Scientist: The target is 5-carboxymethyl-2-hydroxymuconate Delta-isomerase from Alphaproteobacteria: MPHCVIEYTRDIEKKIDISELLETAFDAVLTSGHFDRASIKARAIGFDIFKSGQSRDDYIHVKLRILSGRTADEKKFLSDHLIAAIGPHIGNTKSLTVEIIDMDRGSYGKLIAPD

The starting nanobody, numbered sequentially along its chain, is: QVQLVESGGGSVQAGGSLRLSCAASGNIRSFFAMGWFRQGPGKEREGVASILPFIDKTYYTDSVKGRFTISQDNAKNTIYLQMNSLKPEDTAMYFCAGPKAPPKNYLDPSSYDYWGRGTQVTVSS

All structures and binding effects here are computed predictions, not measurements.

If we made L52Y in the binder's CDR2, would it lose its grip?

Colleague: Yes, its predicted grip loosens greatly. L52 rests against the target's helical A84, whereas the tyrosine design has no reliable placement. The ring may be too bulky here, so leucine stays.

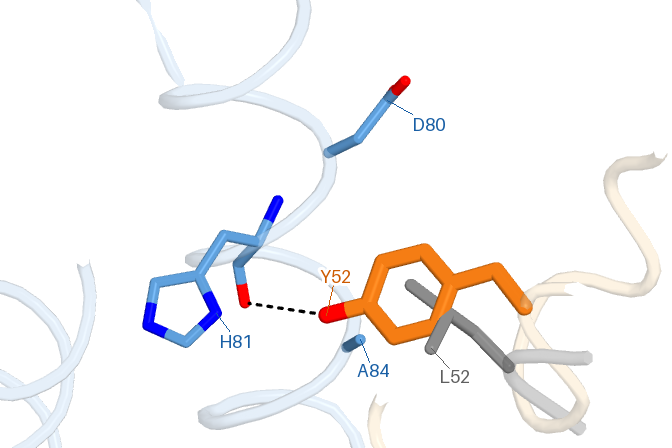
L52Y near target D80, H81 and A84, with the old side chain gray, the new one orange and target residues blue. In every panel, a dashed line is a polar contact in that particular model; the text follows the consensus of the predictions, so the two can differ.

Scientist: Does K104P, in CDR3, retain, exceed or fall short of the running best's binding?

Colleague: It exceeds it in the prediction and becomes the running best. Lysine lies against target G33, while proline only grazes T31, S32, G33 and F77. Elsewhere, binder K57 adds packing against target D80, and binder Y59 gains a hydrogen bond to it. Proline may stiffen the loop in a helpful shape.

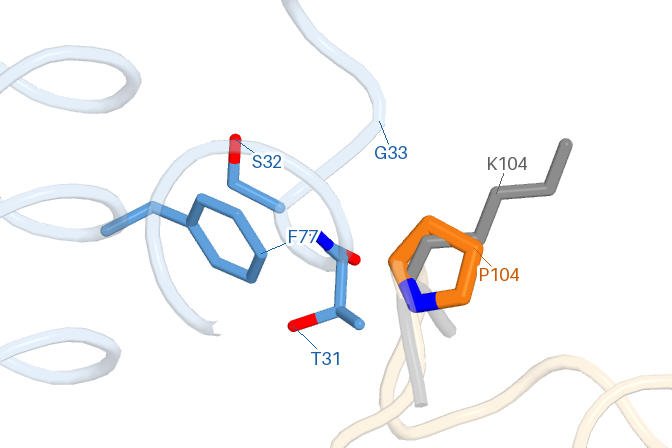
K104P beside target T31, S32, G33 and F77.

Scientist: Say we put I55H into CDR2. Gain, loss or no real change?

Colleague: A large predicted loss. Isoleucine nestles against target D80, I83 and A84, but with histidine the complex is uncertain. A flat, polar ring probably fits this partly hydrophobic patch poorly.

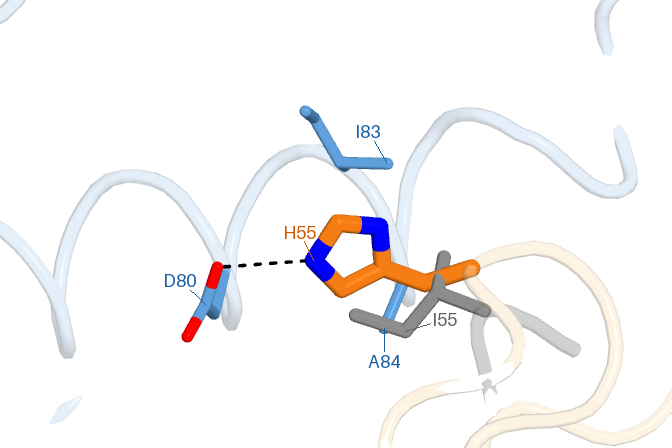
I55H with target D80, I83 and A84.

Scientist: Would Y106V, in CDR3, loosen the binder's hold?

Colleague: Yes, sharply, in the model. Tyrosine leans on target F77 and hydrogen-bonds to H81. The valine design has no trustworthy pose, perhaps because valine offers neither the ring's reach nor a polar group.

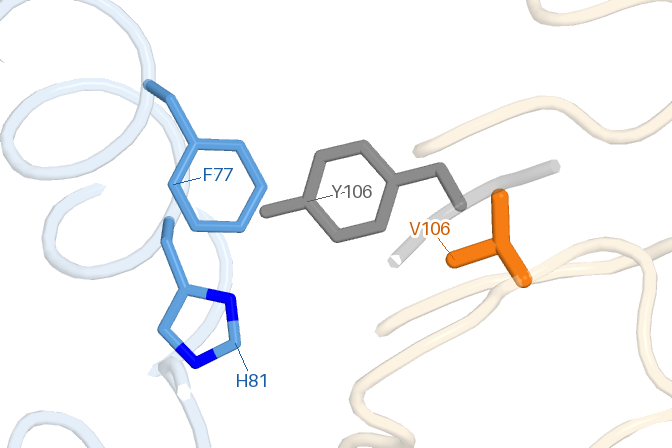
Y106V near target F77 and H81.

Scientist: How does K57S, in CDR2, compare with the running best?

Colleague: It far exceeds it in predicted binding, so we carry it forward. Lysine's packing and salt bridge with target D80 give way to a serine hydrogen bond, and binder L52 now contacts D80 too. A shorter side chain may let the loop settle against the helix, outweighing the lost charge pair.

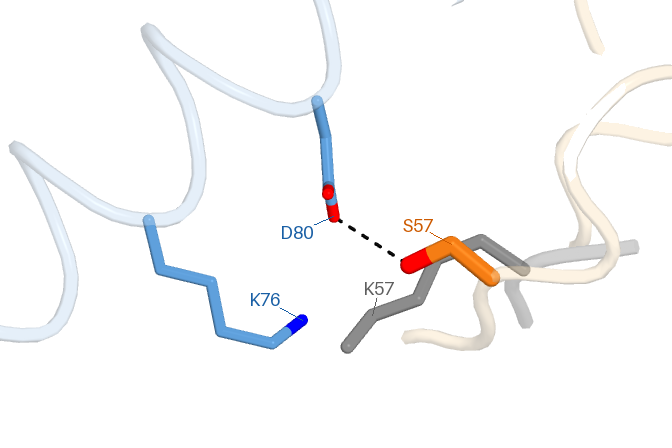
K57S beside target K76 and D80.

Scientist: Suppose we introduce P103I in CDR3. Does binding rise, fall or hold?

Colleague: It is predicted to fall steeply. Proline brushes target T31, F77 and H81, and isoleucine brushes only T31 and H81. Yet binder L52 gains contact with target A84, and binder P102 with A85. These contacts don't explain the drop, and the running best stands.

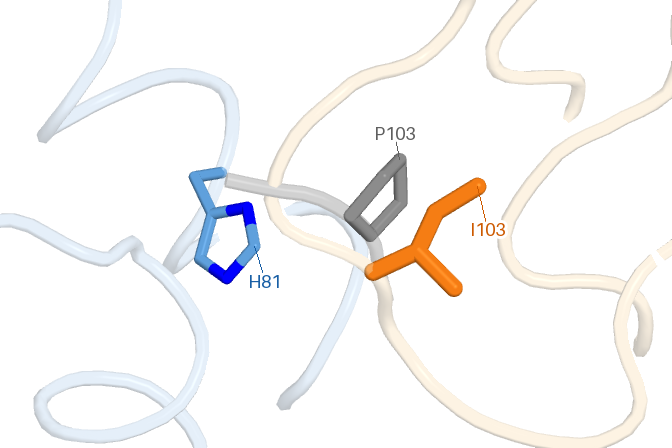
P103I next to target H81.

Scientist: Would the binder lose grip with I55F?

Colleague: Yes, its computed grip is much weaker. Isoleucine's fit against target D80, I83 and A84 gives way to an unresolved binding mode. Phenylalanine is hydrophobic too, so shape is the likelier problem.

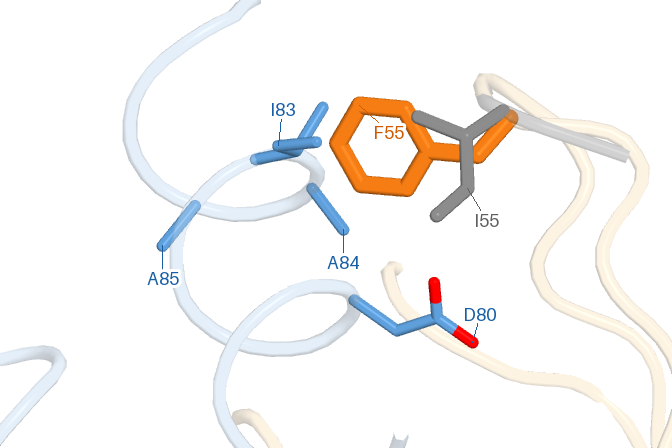
I55F laid onto the earlier design's pose, with target D80, I83, A84 and A85.

Scientist: And does I55W match, beat or trail the running best?

Colleague: It trails far behind in predicted binding. Again, no dependable arrangement replaces isoleucine's contacts with target D80, I83 and A84. Histidine, phenylalanine and tryptophan together suggest that this spot has little room for a ring.

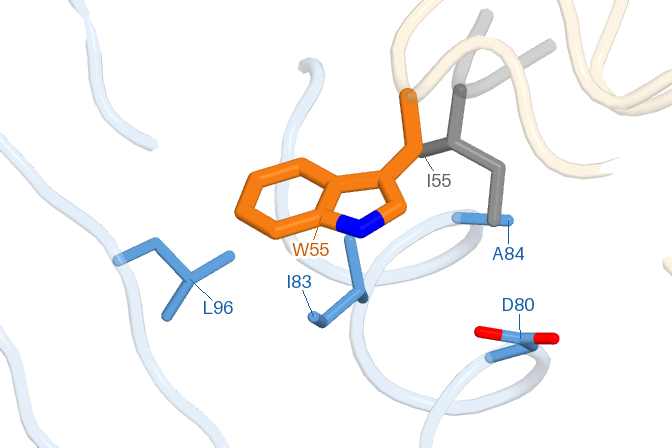
I55W among target D80, I83, A84 and L96.

Scientist: Say we engineer F54L into CDR2. Gain, loss or neither?

Colleague: No real change is predicted, so the running best keeps phenylalanine. Both side chains cover target G87 and P88, where the helix ends, though binder I55 loses contact with target A84. An aromatic ring seems dispensable here.

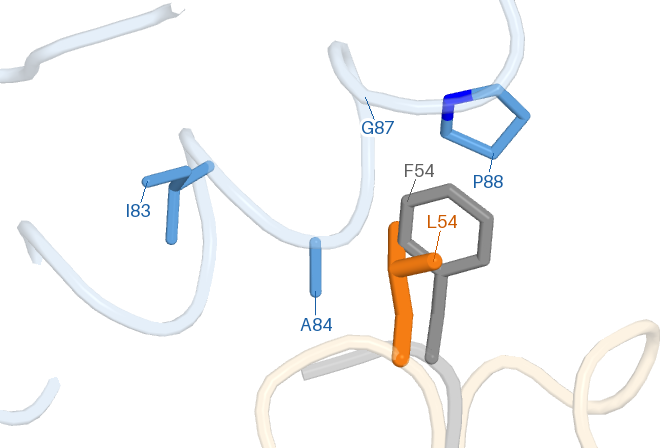
F54L with target I83, A84, G87 and P88.

Scientist: If we made F32S in the binder's CDR1, would its hold weaken?

Colleague: Yes, the modelled hold weakens drastically. Phenylalanine spans target H81, A84 and A85, while the serine design cannot be placed with confidence. Alanines leave an open, nonpolar surface that a small polar side chain probably cannot cover.

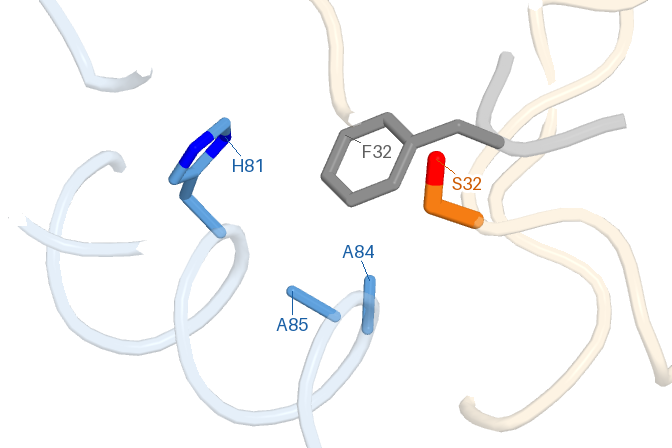
F32S near target H81, A84 and A85.

Scientist: Take F54L and T58A in CDR2, with P99V and P103I in CDR3. Does that design retain, exceed or fall short of the running best's binding?

Colleague: It exceeds it in the prediction, and all four swaps carry forward. L54 keeps target G87 and P88 and adds A84. Positions 58 and 99 make no lasting target contact before or after, and I103 skims T31 and H81, losing proline's light touch on F77. Binder L52 gains target A84 and binder P102 gains A85, while I55 loses A84.

No single swap can take the credit. Alone, F54L is neutral and P103I is strongly unfavorable, so the swaps away from the interface may change how the loops sit.

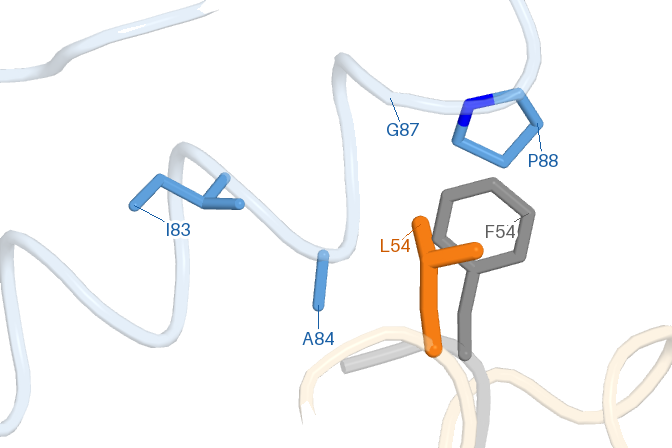
F54L, one of the combined swaps, with target I83, A84, G87 and P88.

Scientist: Now suppose we introduce S57V. Is binding gained, lost or unchanged?

Colleague: Essentially unchanged, as computed, and serine stays. In the running best it hydrogen-bonds to target K76 and D80, whereas valine simply rests against D80. That suggests compactness matters more here than those bonds.

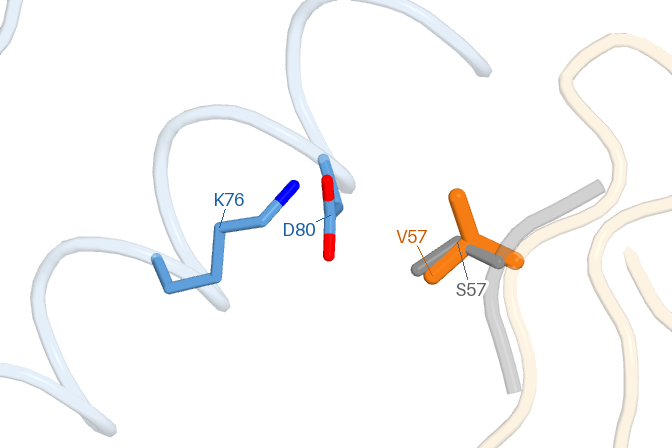
S57V beside target K76 and D80.

Scientist: Would F32L, Y59R, P104G and Y106T together cost the binder its grip?

Colleague: Yes, the predicted grip slackens greatly, and no convincing pose emerges. Beforehand, F32 covers target H81, A84 and A85, and Y59 in CDR2 lies against F77 and D80, hydrogen-bonding to the latter. P104 lightly meets T31 through G33 and F77, while Y106 engages F77 and H81. Losing aromatic surface and loop rigidity could both matter, but the effects can't be separated.

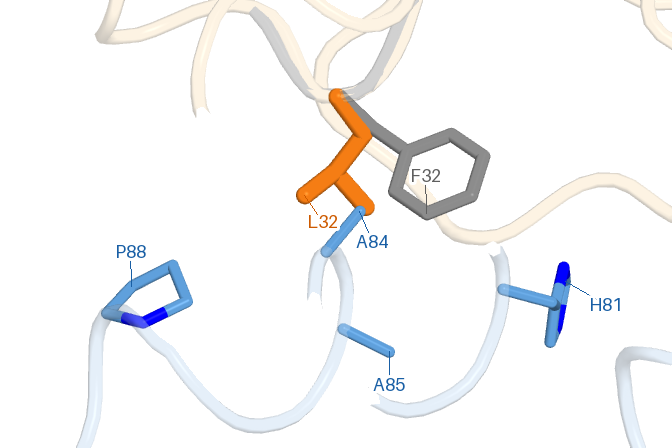
F32L laid onto the earlier design's pose, with target H81, A84, A85 and P88.

Scientist: On the present running best, does L52Y improve, preserve or reduce binding?

Colleague: It greatly reduces predicted binding. This time tyrosine has a pose, touching target D80 and A84 just as leucine does, and binder P102 gains target T31. The contacts don't account for the loss, though its recurrence in a different background suggests a poor fit for the ring.

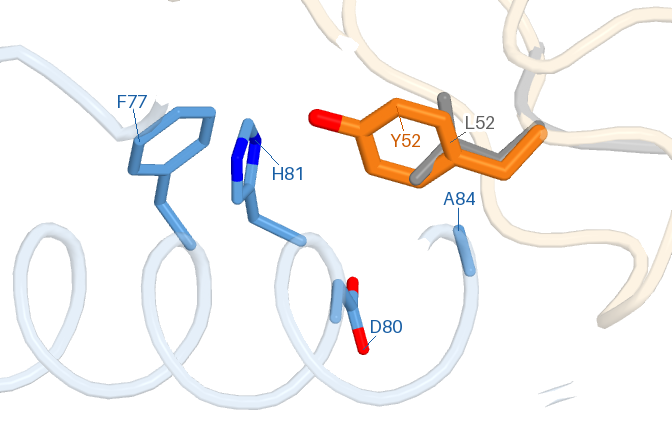
L52Y among target F77, D80, H81 and A84.

Scientist: Say we build in I55M. Gain, loss or no real change?

Colleague: A predicted loss, though milder than with the rings. Methionine keeps isoleucine's contacts with target D80 and I83 and adds A84, but binder S57 loses its hydrogen bond to D80. The longer, more flexible chain may fit less snugly than branched isoleucine.

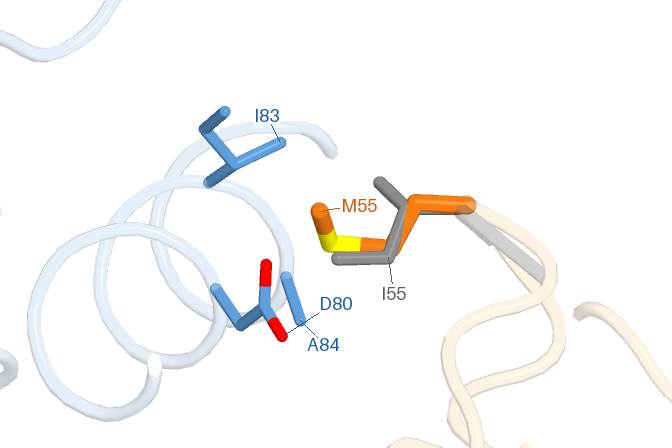
I55M with target D80, I83 and A84.

Scientist: Would Y106F weaken the grip?

Colleague: Yes, the modelled grip loosens. Phenylalanine sits against target F77 and H81 but lacks tyrosine's hydrogen bond to H81, which instead bonds to the backbone of binder I103. Given the larger drop with valine earlier, both ring and hydroxyl probably contribute.

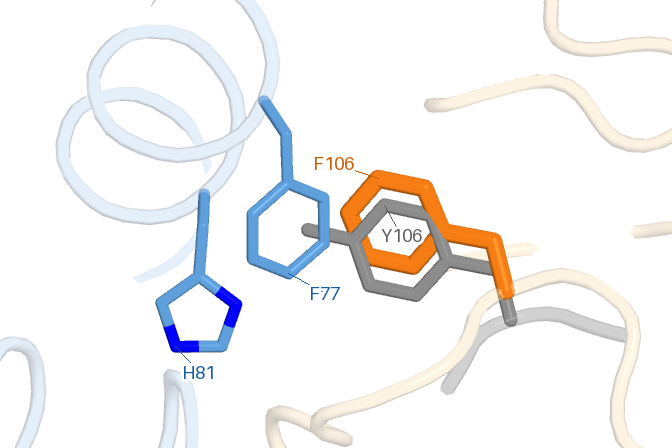
Y106F next to target F77 and H81.

Scientist: Where do L54H, S57R, Y59F and P104S together stand against the running best?

Colleague: Far short of it in predicted binding. H54 keeps target G87 and P88 but loses A84. R57 trades serine's hydrogen bonds to K76 and D80 for a salt bridge with D80. F59 has no stable contact where tyrosine engages F77 and D80, and S104 replaces proline's glancing contacts with a hydrogen bond to T31's backbone.

Elsewhere, binder P102 gains target D27 and A28, and Y106 adds packing against H81, while L52 loses D80. Weaker anchoring around D80 is a plausible cause, but no swap is isolated.

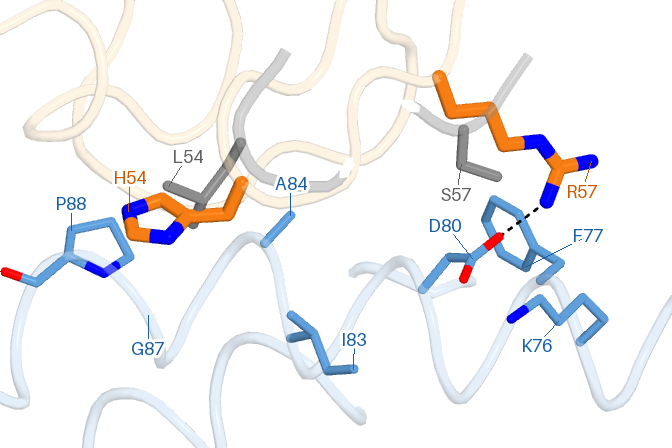
L54H and S57R with target K76, F77, D80, I83, A84, G87 and P88.

Scientist: Which design is best overall?

Colleague: The one carrying F54L, K57S, T58A, P99V, P103I and K104P. It has a confidently modelled interface and far better predicted binding than the start: QVQLVESGGGSVQAGGSLRLSCAASGNIRSFFAMGWFRQGPGKEREGVASILPLIDSAYYTDSVKGRFTISQDNAKNTIYLQMNSLKPEDTAMYFCAGVKAPIPNYLDPSSYDYWGRGTQVTVSS

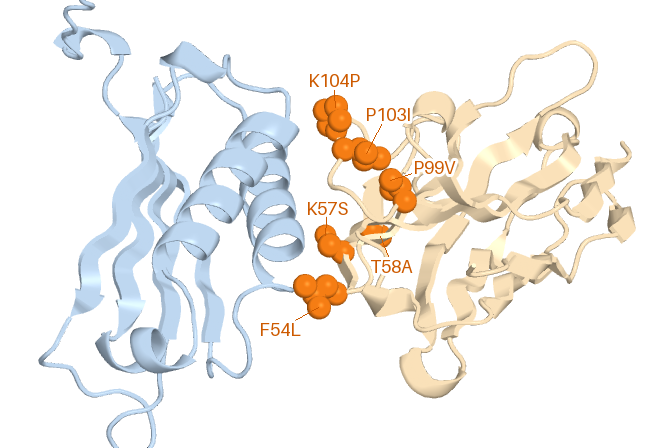
The whole final complex, with the target pale blue, the binder pale orange and side chains that differ from the start as orange spheres.

Scientist: So what does this target want from a binder?

Colleague: The predictions favor close packing along its helix from K76 to G87. On the binder, that means a large hydrophobic F32 over target H81, A84 and A85, with aliphatic L52 and I55 around D80, I83 and A84. Leucine or phenylalanine at 54 covers target G87 and P88, and binder P102 meets A85.

They also favor a compact serine or valine at 57, and tyrosine at 106 to contact target F77 and hydrogen-bond to H81. Binder Y59 links F77 and D80, though it is never swapped alone. Proline is preferred to lysine at 104, while isoleucine at 103 is favorable only as part of its combination.

They argue against tyrosine at 52, rings or methionine at 55, small side chains at 32 or 106, and a long, positive side chain at 57, even when it forms a salt bridge with target D80.